The target was the putative transcription factor YdeB from Bacillus subtilis.

Target sequence: MFQIGDNIVYPMHGAGIIEAIEEKEFLEEKQQYYVIRMSISNMTVMIPTSKILSSNIRPVTDILALKHIMHIFQHGESDRLLPWKQRYKINTDKIKTGEIQEGAEVVRDLMRMKKEKALNASEKKMLDNAYEFLISELEVIKGITEKQIKSFG

Starting nanobody, numbered sequentially along the chain: QVQLVESGGALVQPGGSLRLSCAASGFTVRGNSMRWYRQAPGKEREWVATIYRLGRFTAYEDSVKGRFTISRDDARNTVYLQMNSLKPEDTAVYYCAKLDFGGNFLDGTLSWGQGTQVTVSS

The two are predicted to dock like this:
């Protein structure tokens, strides 16, 4: 159950904030909705409270979990032997999970390839977008410092 | 409607400095990711720098790190690029850009300004 003011992540849509919990009536049945402001798109999304678990909406990662995510970003192996279309599919599937760990791996792997000038146009766009989404979550983590976020760049 | 107007491009000597401005209208730069790109004659447009939504974080292309600084003034709704230690290789038309997402990860698009010419030569 989320509360007003909670920072959340909506998979594929990025970080957002619970602005309100509203009750609406349809066919004489009352339903509660979360009203969520998405930071990246500046759109407002309404999600029935009854559907929150199936939406895969999660809380923003906390500062305690960040150390593990930074380790994933800095370490871990990339598989450079796959054809680019296979890599693109795998990275897309990772992004669709909405998990910060998966997104960090995508950014890490693509940044390593960019350093060697090995990205095509589709992969450059994917890196740009994945990095925007990663930063959008990181910047709202309570207690995070600018130095910590810059370690991802 | 979104409009971006760059200014401040000039002819400068190697080692010189220049500050570019990008006046935005139709949206607020606060809360939006803003970028600078550049395009030399006969080359593809290339990314130079980004300032992220809350203004807390910036990123730079390797060849400009330590020389260029992206910043913004929310009250003036303007993005800046401070360019120091300019080299002939920095000669290009410089473009301001706004990154928009229509609703999800895959639909990000860039809105562009008209550009401002920077020329670095002896």

All structures and outcomes described here were computed rather than measured.

## Step 1: R53→Y + F105→L

Binder R53, in CDR2, lay against target S39 and I40, while F105, in CDR3, sat among target M12, I95, M126, N129, A130 and F133. With both changes, the reference, initially the starting design, was roughly matched as a predicted binder. Y53 hydrogen-bonded to target E132, and L105 kept the backbone hydrogen bonds but lost target M126. The effects may have been small or opposed; neither change was kept.

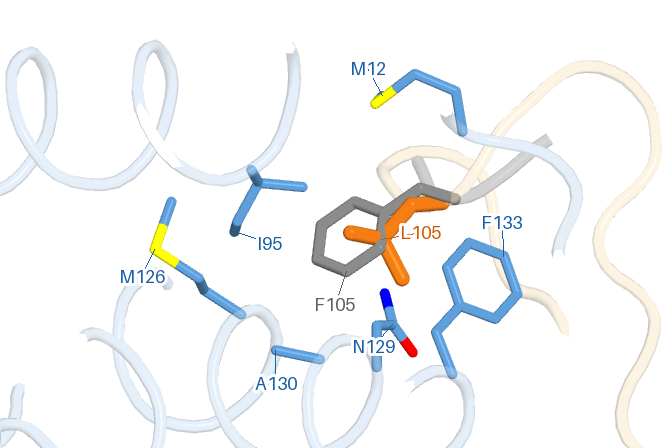
F105→L near target M12, I95, M126 and F133, with the old side chain gray, the new one orange and target residues blue. Each close-up shows one of several predicted models, with close polar atoms joined by dashes; the text counts only contacts that most of the models share.

## Step 2: R56→D

Binder R56, in CDR2, hydrogen-bonded to the target backbone at E139 and I144. The predicted outcome was a large loss of affinity. No reliable binding arrangement emerged. Aspartate could not donate those bonds, and target E139 and E146 probably repelled it.

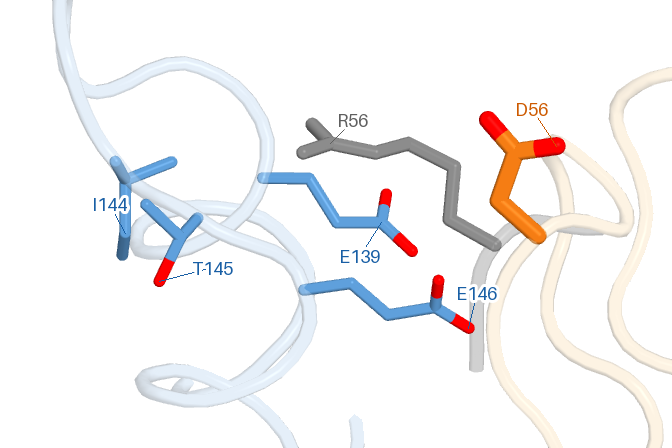
R56→D near target E139, I144 and E146.

## Step 3: G103→S + F105→M

Binder G103 made a backbone hydrogen bond to target H13, near the hydrophobic patch holding F105. Carrying both changes, the modelled complex appeared about as stable as the reference, which was retained. S103 preserved that bond, and M105 still touched target M12, I95 and F133, suggesting that this site needed no aromatic ring.

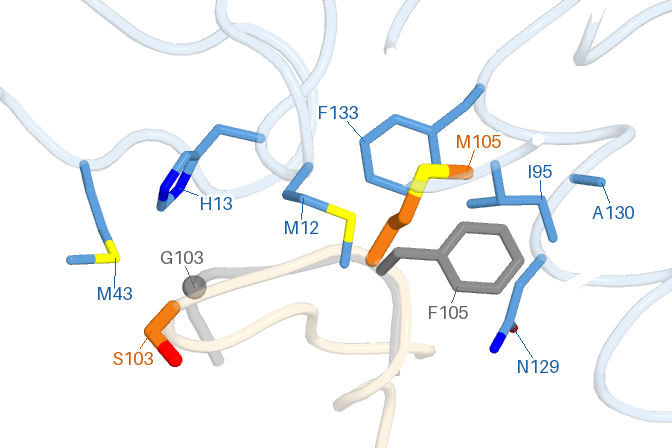
G103→S + F105→M near target M12, H13, I95 and F133.

## Step 4: F105→W

Besides its packing, binder F105 made backbone hydrogen bonds to target M12 and N129. The computed verdict on tryptophan was destabilizing for binding. W105 kept both bonds but lost target A130, and binder Y52 and F101 stopped packing against target E132. The larger ring may have displaced its surroundings.

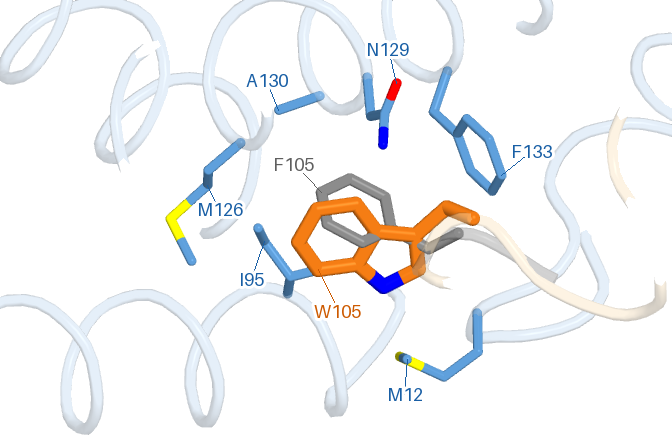
F105→W near target M12, I95, A130 and F133.

## Step 5: S33→R

Binder S33, in CDR1, hydrogen-bonded to target E132. With arginine there, affinity was expected to fall sharply. The binder could no longer be placed with confidence. Although its charge complemented glutamate, arginine was probably too long for the space serine had occupied.

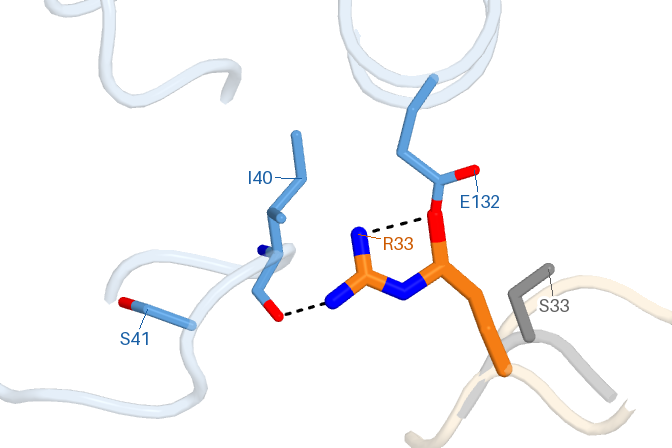
S33→R near target I40, S41 and E132.

## Step 6: F101→N + G103→Q

In CDR3, binder F101 touched target I40, N129, E132 and F133, and G103 bonded to target H13. After these changes, the reference remained the better predicted binder. N101 retained only target I40, while Q103 kept its bond and reached target M43. Binder F105 also lost packing against target M12, I95 and M126. Removing the ring may have unsettled the loop, though glutamine could have contributed.

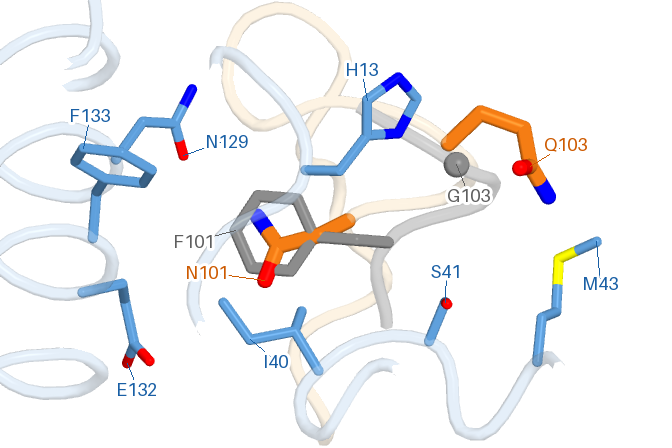
F101→N + G103→Q near target H13, I40, M43 and F133.

## Step 7: F105→S

The ring of binder F105 covered the target patch around M12, I95 and F133. For serine, the prediction was essentially unchanged affinity, and the reference stood. S105 only grazed target M12 and F133, while binder L106 reached target I95. Neighbours may have compensated, but the contacts did not fully explain this tolerance.

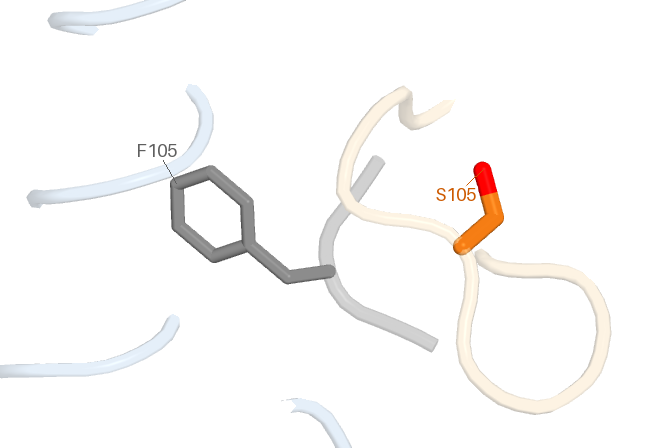
F105→S, with the old binder superimposed on the new pose.

## Step 8: Y52→F + G108→S

Binder Y52, in CDR2, rested on target helix residues Y131, E132 and I135; G108, in CDR3, made a backbone hydrogen bond to target K125. Carrying both changes, the modelled complex appeared far more stable, and this design became the reference. F52 kept the same partners, S108 hydrogen-bonded to target N129, and binder framework residue E61 gained a salt bridge to target K114. This step alone could not apportion the credit.

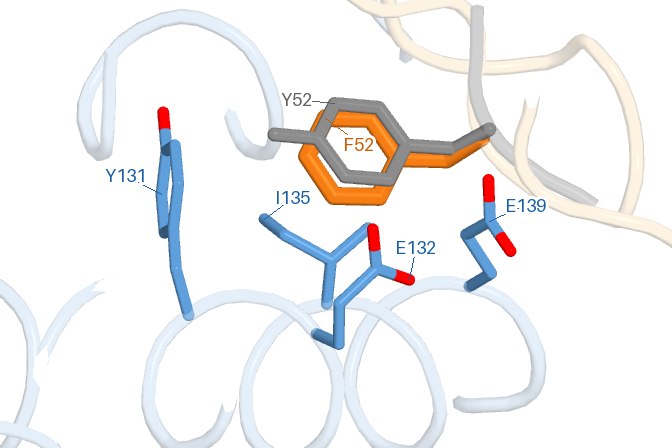
Y52→F near target Y131, E132 and I135.

## Step 9: R53→Y

Binder R53 now leaned on target S39. Tyrosine, introduced alone, was computed to destabilize binding. Y53 added target I40, S136 and a hydrogen bond to E132, but binder E44 lost its salt bridge to target K124, and binder A59 left target Y131. Local gains apparently cost contacts elsewhere.

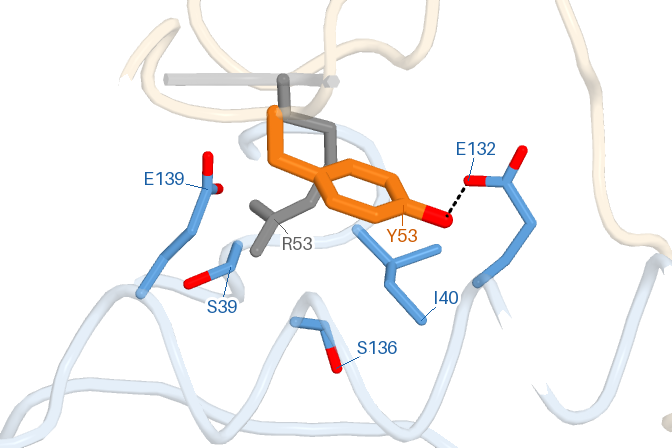
R53→Y near target S39, I40, E132 and S136.

## Step 10: F52→Y

Binder F52 lay against target Y131, E132 and I135. With its hydroxyl restored, affinity was expected to decrease. Y52 touched the same residues, but binder F57 lost target Y131 and I135. Because S108 remained, this reversal isolated a benefit of phenylalanine, which probably let both rings settle against the helix.

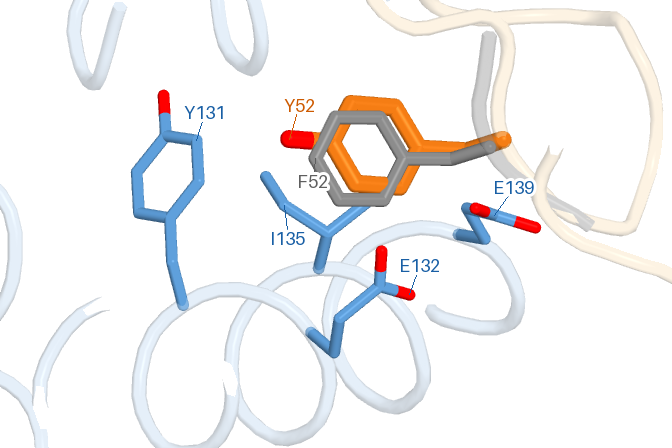
F52→Y near target Y131, I135 and E139.

## Step 11: R56→L + L106→F

Binder R56 bonded to the target backbone at E139 and I144; L106, in CDR3, touched target M12 and bonded through its backbone to target K125. With both changes, the reference was slightly outperformed as a predicted binder and was replaced. L56 packed against target E139, so arginine's bonds were dispensable here. F106 kept leucine's contacts and added target T92. Extra packing may have helped, though neither change was tested alone.

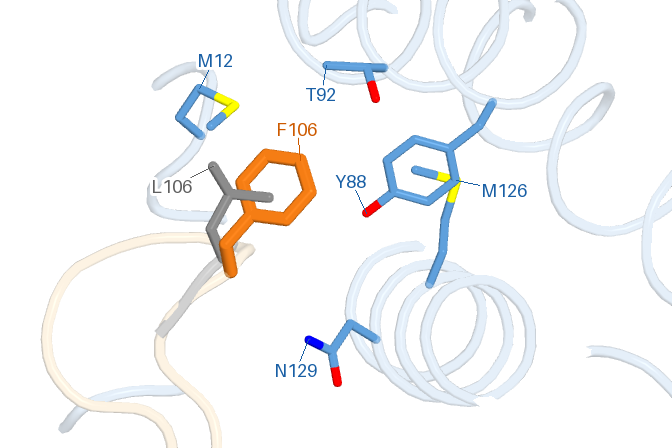
L106→F near target M12, T92 and M126.

## Step 12: L54→K

Binder L54, in CDR2, rested against target E139. The predicted outcome was a slight gain of affinity, and lysine was carried forward. K54 kept that packing and added a backbone hydrogen bond to E139. Positive charge plausibly suited this acidic region, although no salt bridge appeared.

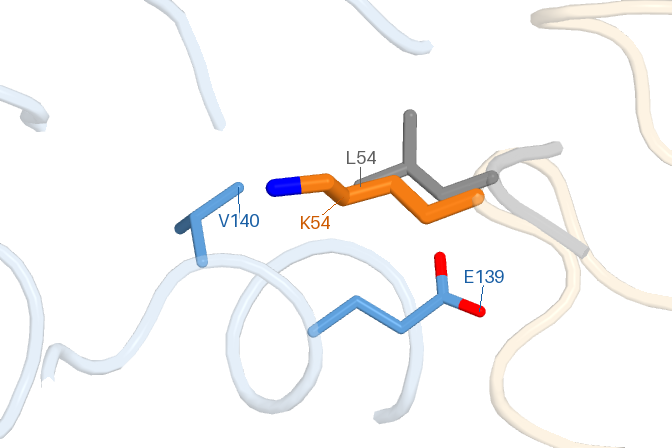
L54→K near target E139 and V140.

## Step 13: R53→L + F101→D

Binder R53 touched target S39 and I40, hydrogen-bonding to the latter's backbone, while F101 spanned target I40, S41, N129, E132 and F133. Carrying both changes, the modelled complex appeared far less stable than the reference. L53 retained only target S39, and D101 only target S41. Lost packing and a carboxylate near target E132 were likely causes, alongside the missing arginine bond.

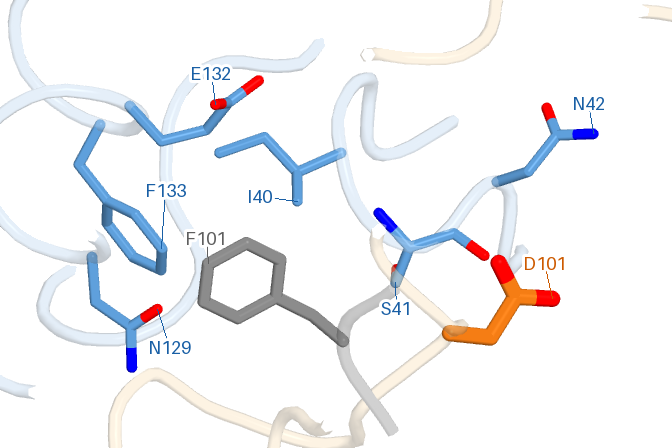
F101→D near target I40, S41, E132 and F133.

## Step 14: L99→H + F101→T

Binder L99 and F101 both packed against target E132, with F101 also reaching the target loop at I40. The computed verdict was strongly destabilizing for binding. H99 kept its contact and hydrogen-bonded to target N129, but T101 touched only target I40. Loss of the ring again seemed the likely cause, though histidine could not be excluded.

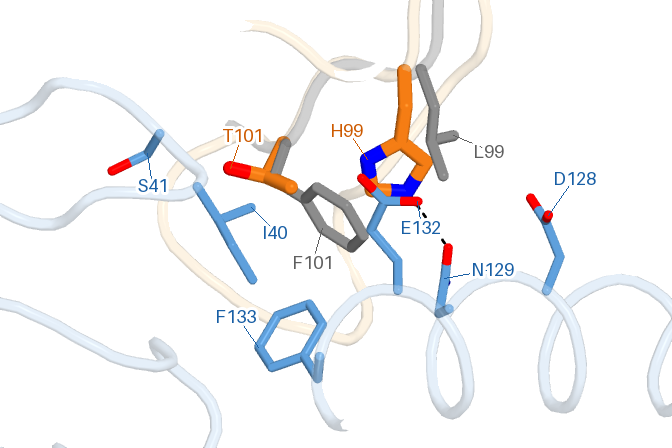
L99→H + F101→T near target I40, N129, E132 and F133.

## What the predictions favored

The best design carried Y52→F + L54→K + R56→L + L106→F + G108→S and was predicted to bind far better than the start.

Final sequence: QVQLVESGGALVQPGGSLRLSCAASGFTVRGNSMRWYRQAPGKEREWVATIFRKGLFTAYEDSVKGRFTISRDDARNTVYLQMNSLKPEDTAVYYCAKLDFGGNFFDSTLSWGQGTQVTVSS

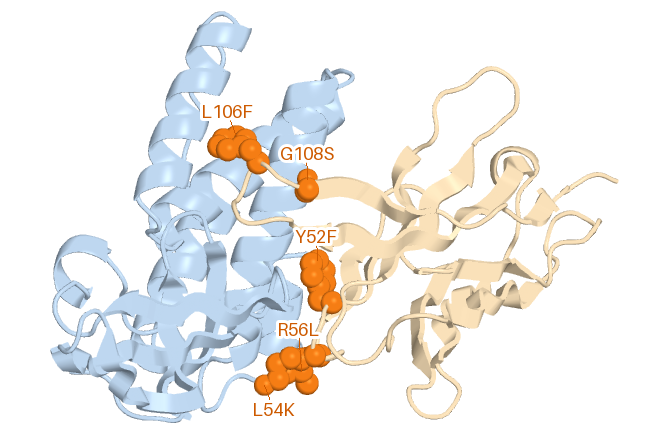
The final complex, with the target pale blue, the binder pale orange and side chains differing from the start as orange spheres.

The predictions favored hydrophobic rings against the target helix around Y131 to I135, supplied by binder F52, F57 and F101. Phenylalanine beat tyrosine at position 52, and every polar replacement of F101 fared worse, although each came with a second change. Binder S33 and R35 provided polar partners for target E132, while F106 and S108, each adopted within a pair, engaged target M12 and N129 respectively.

Near target E139, lysine was slightly preferred at binder position 54, and position 56 accepted leucine or arginine. Binder position 105 tolerated smaller residues despite its extensive contacts. The predictions disfavored aspartate at 56, arginine at 33, tryptophan at 105 and, as a lone change, tyrosine at 53.